A tyrosine in a loop of the target, a cupin from Halomonadaceae, lay at the heart of the site addressed by this 115-residue nanobody (VHH). All structures and binding effects described here were computed, and none should be taken as an experimental measurement.

Target sequence: MSMPQPERLHLDSDAATGYPNSPLPVLVYRQVLDISNAEERADAFESMFKRHGWPPAWRYHLYDFDHFHSTAHEALGIFRGQARARLGGPNGQELMLYPGDVLVLPAGVGHASLEADDDFCMVGAYPPDQKPEIERGDPAQLAAAKARVAAVALPEDSPAGGSLAELWREDS

Starting nanobody sequence: EVQLVESGGGLVQAGESLRLSCAASGSDVSKDSVGWYRQPPGKQREGVAAILDNGMTVYAESVKGRFAISKANAKNTVYLQMNSLRPEDTAVYYCKVVTGSGNYWGQGTQVTVSS

Modelled complex:
Amino acid sequence: MSMPQPERLHLDSDAATGYPNSPLPVLVYRQVLDISNAEERADAFESMFKRHGWPPAWRYHLYDFDHFHSTAHEALGIFRGQARARLGGPNGQELMLYPGDVLVLPAGVGHASLEADDDFCMVGAYPPDQKPEIERGDPAQLAAAKARVAAVALPEDSPAGGSLAELWREDS
Amino acid sequence: EVQLVESGGGLVQAGESLRLSCAASGSDVSKDSVGWYRQPPGKQREGVAAILDNGMTVYAESVKGRFAISKANAKNTVYLQMNSLRPEDTAVYYCKVVTGSGNYWGQGTQVTVSS
Repeated sequence: MSMPQPERLHLDSDAATGYPNSPLPVLVYRQVLDISNAEERADAFESMFKRHGWPPAWRYHLYDFDHFHSTAHEALGIFRGQARARLGGPNGQELMLYPGDVLVLPAGVGHASLEADDDFCMVGAYPPDQKPEIERGDPAQLAAAKARVAAVALPEDSPAGGSLAELWREDS
Repeated sequence: EVQLVESGGGLVQAGESLRLSCAASGSDVSKDSVGWYRQPPGKQREGVAAILDNGMTVYAESVKGRFAISKANAKNTVYLQMNSLRPEDTAVYYCKVVTGSGNYWGQGTQVTVSS
């Protein structure tokens, strides 16, 4: 099945809550797998991410508190259950996540689960040598967080395929 | 069948320590992500700490620096070391394991911290 173009979601920096977010858009790929079995979806996401240079790191749910990673871009593949998420920190935007969806979060973008199925689960992956820390918004630390975000290397390929440089090019 | 048994709860005074254990059967804690959650009296269950299948650890802000999560793979057990306990840490503590077939909860263990 051909891969649809991702939706693009821009999230401005939030000085009041200390969430750097990113000038790069979050990429939202809907229903990229035609697989009904949850465990097979998880295996397929891990294979997909690995094939595109994003070694899979873990399987877990989305935390219920806003957090971000200033040192790593993040790929998420939803393989079981659904969730209502908030992106961009406490003042951010809500969206629903369904099995088969892929999210590409630029470094700095806040994210949290507002509500999720008890069995919700996703594959997480990062580009090679990018190691996330779990960070919370702090206005006093915002300038330093933005500097770290700006220094994170851009991967060549999207975890779902295609050139990330083109997908993340401004005004594309 | 995945089963989780929490133990190690009890009544302690503020400033003391406890270590909670989550003994698993039917799953392999070396390969599964495991989290600790708590439900304070009259409140919703909230996440406390997690150790993911790749070894990465995550902590709620209220416990960071005081609590430590770890695995003993030979015992198929996950621990939560709770130091410098405060009355607001009073809750039923639950472990949760994330497996390929589903997410599973233990029955919980009570922790009560008196001032």

Residues were numbered sequentially along each chain, without an antibody numbering scheme. In the starting model, target Tyr60 lay against binder Ser33, Ala50, Leu52 and Val98, while binder Tyr37 hydrogen-bonded to it and to target His61. The binder's CDR2 loop met the adjoining target strand from Ala57 to Arg59, and binder Val58 rested on target Tyr63 and Ile134. CDR3 engaged target Arg80 and the loop from Asp118 to Phe120, where the binder's framework Trp105 added a hydrogen bond.

The first mutant carried glycine in place of Asn54 in the binder's CDR2, and there was reason to expect much weaker binding than for the starting design. The asparagine had hydrogen-bonded to the backbone of target Ala57 and lain against Ala57 and Trp58. With glycine, the nanobody could not be placed reliably on the target. Glycine has no side chain to supply those contacts and also loosens a loop, and either effect may have contributed.

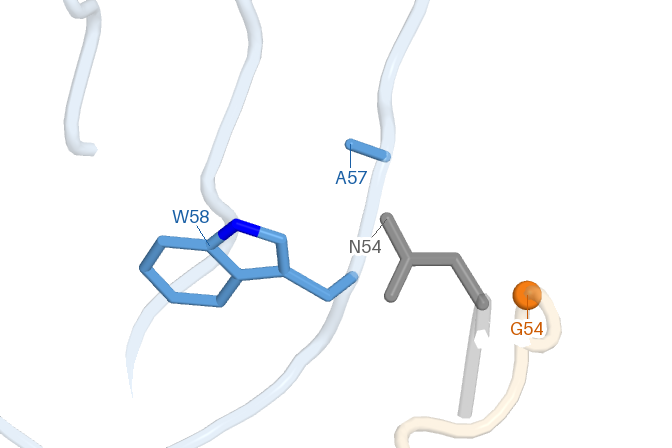
Glycine in place of binder Asn54 is shown beside target Ala57 and Trp58, with the old side chain gray, the new residue orange and target residues blue. Each close-up shows one of several predicted models, with close polar atoms joined by dashes; some don't hold up in repeat predictions, and the text doesn't count them.

With tryptophan in place of Asn54, predicted binding was severely impaired relative to the starting design. Again no dependable binding geometry emerged. Since both removing and enlarging the side chain failed, the position probably depended on a compact polar group able to reach the backbone of target Ala57.

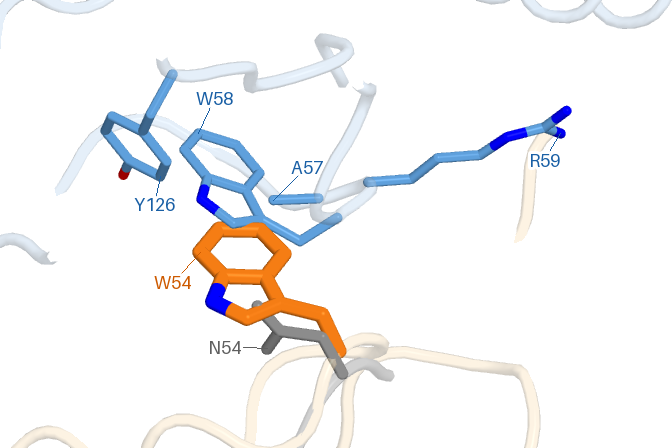
Tryptophan in place of binder Asn54 is laid onto the earlier design's pose, near target Ala57, Trp58, Arg59 and Tyr126.

Proline in place of Leu52, also in CDR2, was judged to lose heavily to the starting design in modelled binding. The leucine had bridged the aromatic rings of target Trp58 and Tyr60, whereas the mutant had no well-defined position on the target. Proline has a shorter reach and restricts the backbone, so it may have both removed that bridge and distorted the loop.

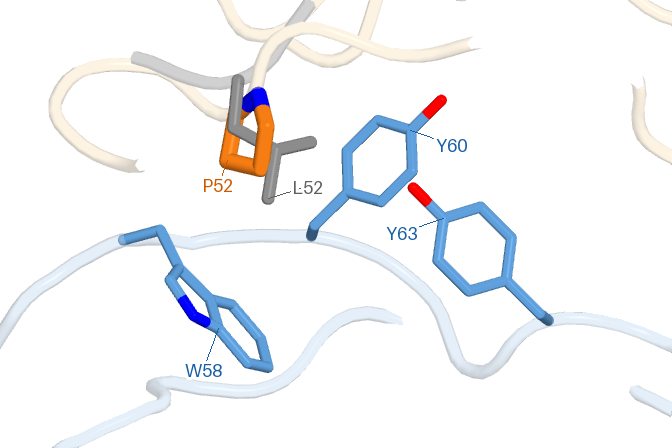
Proline in place of binder Leu52 is shown with target Trp58, Tyr60 and Tyr63.

Methionine in place of Asp53 on the binder brought predicted binding down from that of the starting design. The aspartate had rested against target Trp58 and hydrogen-bonded to the backbone of Arg59. The mutant complex was too uncertain for contacts to be assigned. Methionine offers hydrophobic surface but is a poor hydrogen-bond partner, which suggested that the polar contact mattered more here than extra bulk.

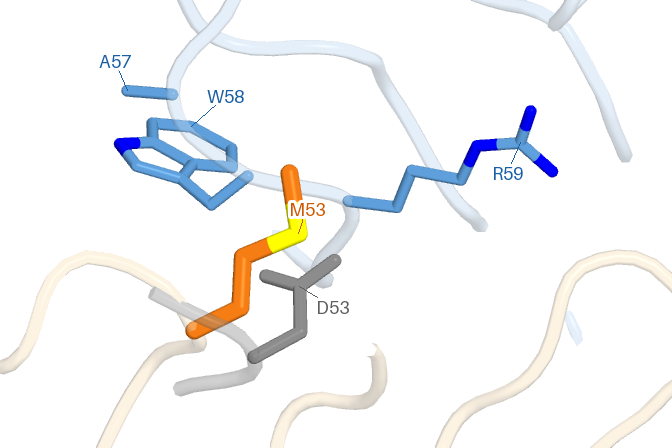
Methionine in place of binder Asp53 is shown with target Ala57, Trp58 and Arg59.

According to the structural model, tyrosine in place of Ser33 in CDR1 decreased binding relative to the starting design. The serine had hydrogen-bonded to the backbone of target Arg59 while touching Tyr60. The tyrosine lay instead against target Pro56 and Ala57, and the nanobody sat differently on the target. The large ring probably could not fit where the small hydroxyl had reached the strand.

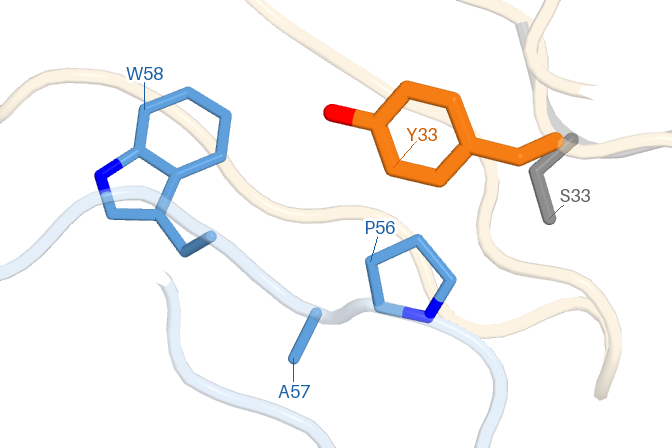
Tyrosine in place of binder Ser33 is shown near target Pro56, Ala57 and Trp58, with the old binder laid onto the new pose.

Isoleucine in place of Leu52 was expected to make binding weaker than that of the starting design. The new side chain still met target Trp58 and Tyr60, but elsewhere binder Trp105 lost its hydrogen bond to target Asp118. Isoleucine matches leucine in size but branches closer to the backbone, which may have altered how the binder settled against the rings.

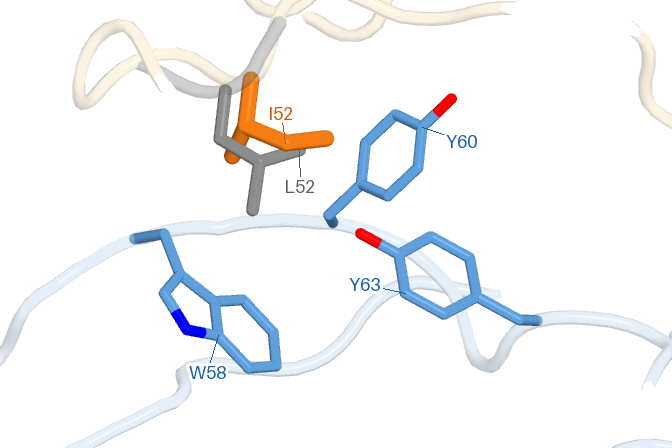
Isoleucine in place of binder Leu52 is shown with target Trp58, Tyr60 and Tyr63.

With proline in place of Asp28 in CDR1, computed binding was improved over the starting design. Neither residue made a persistent contact with the target, so the contacts did not explain the gain. Stiffening of the loop and removal of a negative charge were both possible causes. This mutant became the best design so far, and Pro28 was carried forward.

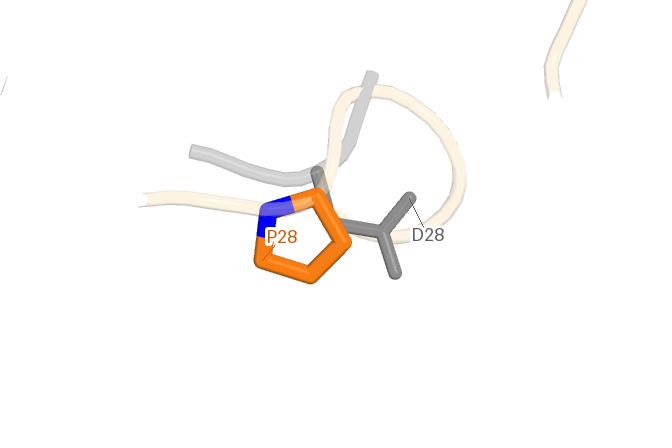
Proline in place of binder Asp28 is shown, with no target residue close enough to be drawn.

Serine in place of Gly100 in CDR3 lost to the best design so far in predicted binding. The backbone hydrogen bond to target Arg80 was preserved, and the serine also touched and hydrogen-bonded to Glu39 in a target helix. These added contacts did not account for the decline. Glycine may have allowed a loop shape less comfortable for serine, or the new bond may not have repaid the cost of stripping water from the glutamate.

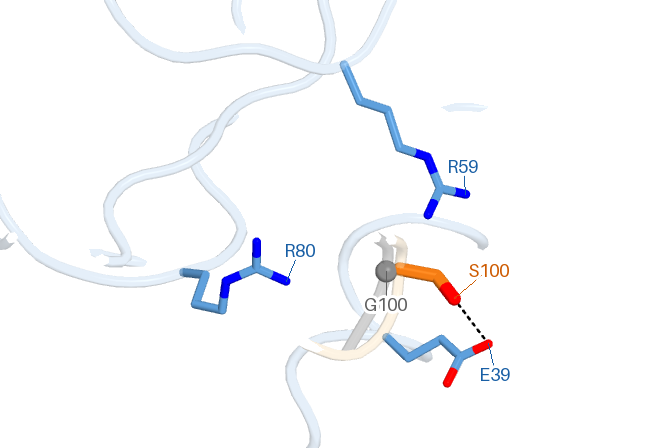
Serine in place of binder Gly100 is shown with target Glu39, Arg59 and Arg80.

Aspartate in place of Ser33 on the binder sent modelled binding far below that of the best design so far. Where serine had engaged target Tyr60 and the Arg59 backbone, aspartate gave no trustworthy arrangement of the complex. A nearby arginine might seem to invite an acidic partner, but the original bond had been to its main chain. Together with the tyrosine mutant, this suggested that position 33 needed a small, uncharged side chain.

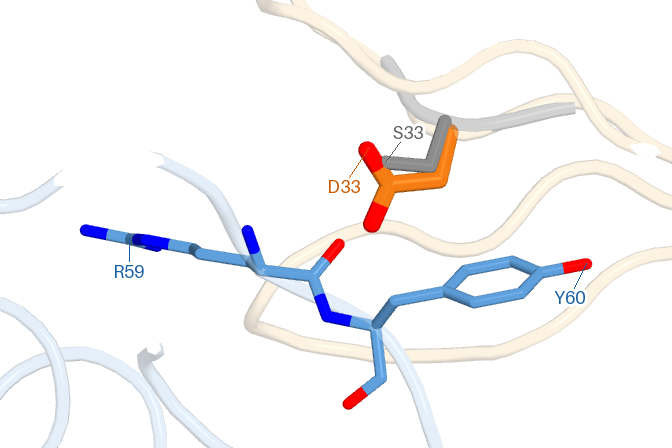
Aspartate in place of binder Ser33 is laid onto the earlier design's pose, beside target Arg59 and Tyr60.

The mutant with asparagine in place of Asp53 was assessed next, and its predicted binding was stronger than that of the best design so far. Asparagine kept both the contact with target Trp58 and the hydrogen bond to the Arg59 backbone, so no new contact explained the gain. A neutral amide may have been easier to bury beside the tryptophan than a carboxylate, while retaining the shape and polarity that methionine had lacked. Asn53 was carried forward with Pro28.

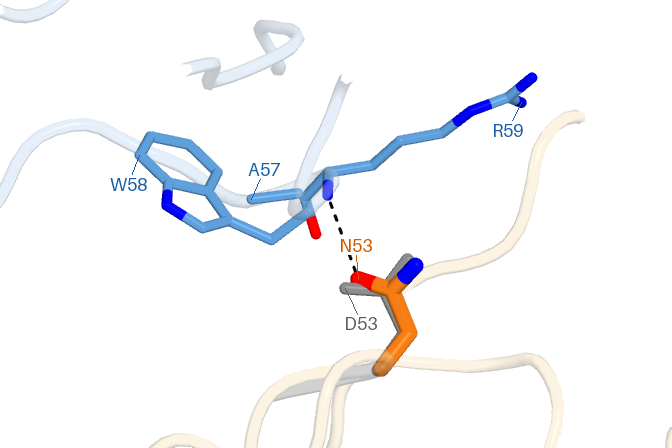
Asparagine in place of binder Asp53 is shown with target Ala57, Trp58 and Arg59.

In the structural model, tryptophan in place of Met56 in CDR2 increased binding over the best design so far. The methionine had touched only target Pro132, whereas the tryptophan also reached target Trp58 and Tyr126. Binder Asn54 gave up its contact with target Trp58, and a salt bridge between binder Glu61 and target Arg136 was lost. The broad indole ring apparently covered this patch of aromatic and proline rings well enough to outweigh those losses. Trp56 joined Pro28 and Asn53 in the best design so far.

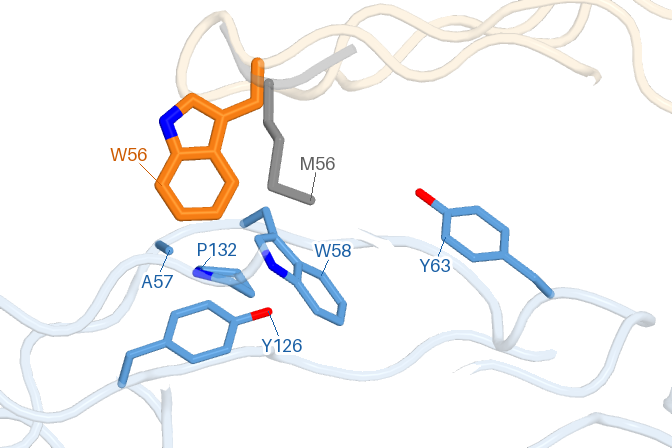
Tryptophan in place of binder Met56 is shown with target Ala57, Trp58, Tyr63, Tyr126 and Pro132.

For phenylalanine in place of Ala50 in CDR2, there was reason to expect far weaker binding than for the best design so far. The alanine had lain against target Tyr60, and the phenylalanine touched both Tyr60 and Tyr63. Wider aromatic contact was thus no help here. Because binder side chains already surrounded Tyr60, the added ring probably crowded a space suited to a methyl group.

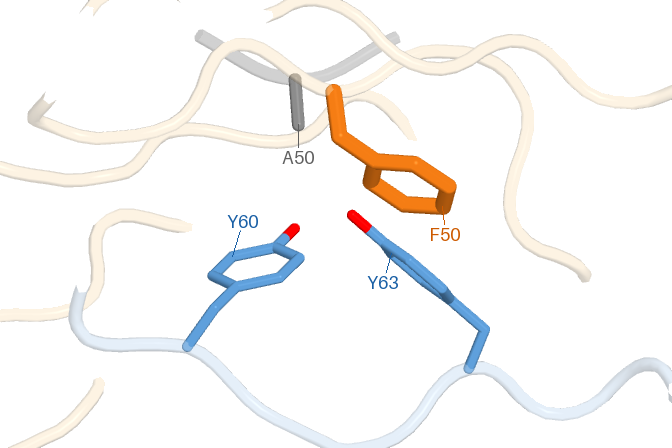
Phenylalanine in place of binder Ala50 is shown with target Tyr60 and Tyr63.

With asparagine in place of Gly35 in CDR1, computed binding was greatly impaired relative to the best design so far. The glycine had only grazed target Tyr60, while the asparagine pressed against it and formed a hydrogen bond. At the same time, binder Tyr37 lost its hydrogen bonds to target Tyr60 and His61. The absence of a side chain at position 35 seemed to leave room for the Tyr37 arrangement, for which the new bond was a poor substitute.

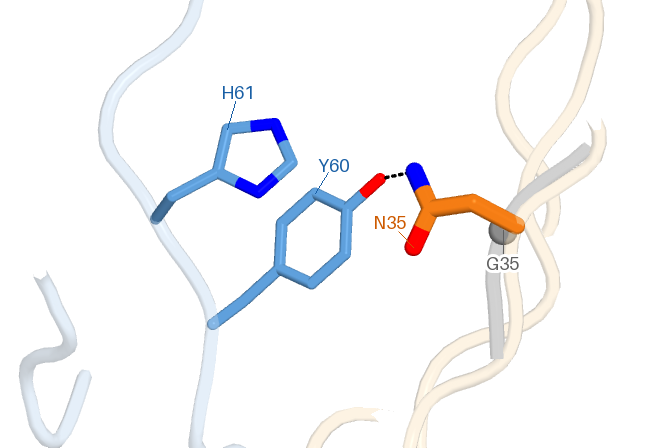
Asparagine in place of binder Gly35 is shown with target Tyr60 and His61.

Isoleucine in place of Leu52, now tested alongside Pro28, Asn53 and Trp56, lost by a wide margin to the best design so far in predicted binding. Contact with target Trp58 and Tyr60 persisted, and binder Glu61 regained its salt bridge to target Arg136, so the contacts alone did not explain the loss. The replacement had now been unfavorable in both backgrounds, which pointed to side-chain shape as the likely cause.

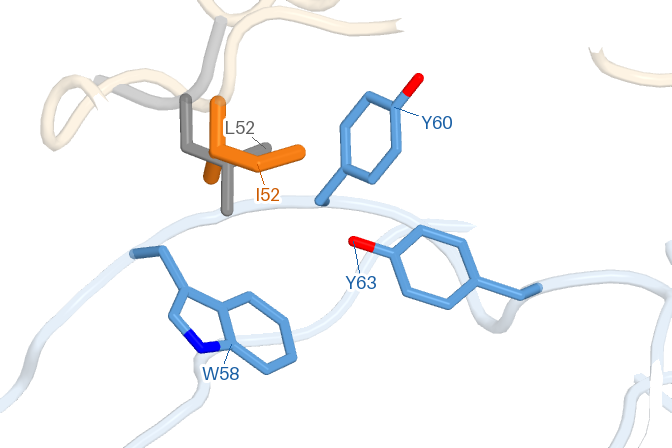
Isoleucine in place of binder Leu52 is shown among target Trp58, Tyr60 and Tyr63.

Valine in place of Leu52 on the binder took modelled binding sharply down from that of the best design so far. Like leucine, valine touched target Trp58 and Tyr60, but it is shorter and shares isoleucine's branch next to the backbone. Taken with the proline and isoleucine mutants, this suggested that hydrophobicity was not sufficient and that leucine's more distant branch fitted these rings more closely.

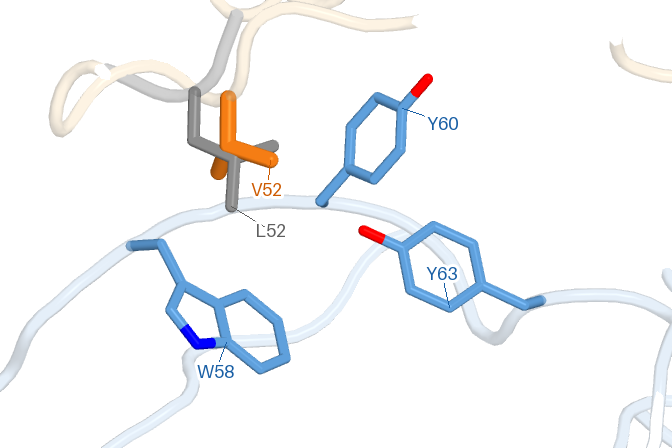
Valine in place of binder Leu52 is shown with target Trp58, Tyr60 and Tyr63.

The best design overall carried proline in place of Asp28, asparagine in place of Asp53 and tryptophan in place of Met56. Its predicted binding was far better than that of the starting nanobody, and its interface was modelled with confidence.

Final nanobody sequence: EVQLVESGGGLVQAGESLRLSCAASGSPVSKDSVGWYRQPPGKQREGVAAILNNGWTVYAESVKGRFAISKANAKNTVYLQMNSLRPEDTAVYYCKVVTGSGNYWGQGTQVTVSS

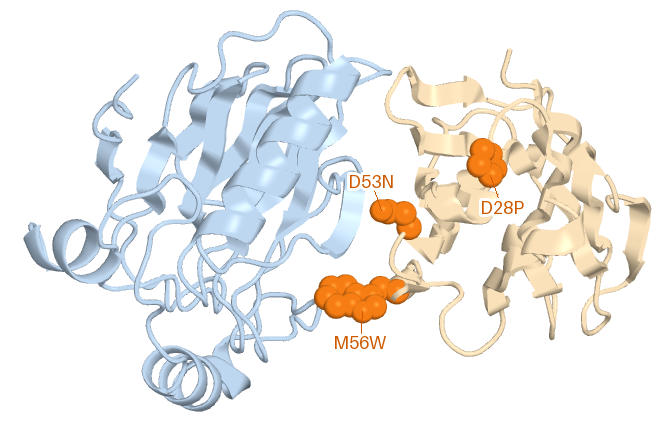
The whole final complex is shown with the target pale blue, the binder pale orange and the side chains that differ from the start as orange spheres.

Overall, the predictions favored a binder that enclosed target Tyr60 without crowding it, using glycine at position 35, alanine at 50, leucine at 52 and a hydrogen-bonding tyrosine at 37. Along the target strand from Ala57 to Arg59, they favored compact, neutral side chains that bonded to the backbone, namely serine at binder position 33 and asparagine at 53 and 54. A large aromatic residue was preferred at binder position 56, facing target Trp58, Tyr126 and Pro132, and proline was preferred at 28, outside the contact surface. In CDR3, glycine was favored over serine at position 100. Binder Val58, Val98, Thr99, Asn103 and Trp105 also carried the modelled interface, although replacements were not tested there or at Tyr37. The predictions disfavored added bulk at binder positions 33, 35 and 50, negative charge at 33 and 53, loss of the short polar side chains at 53 and 54, and proline, isoleucine or valine at 52.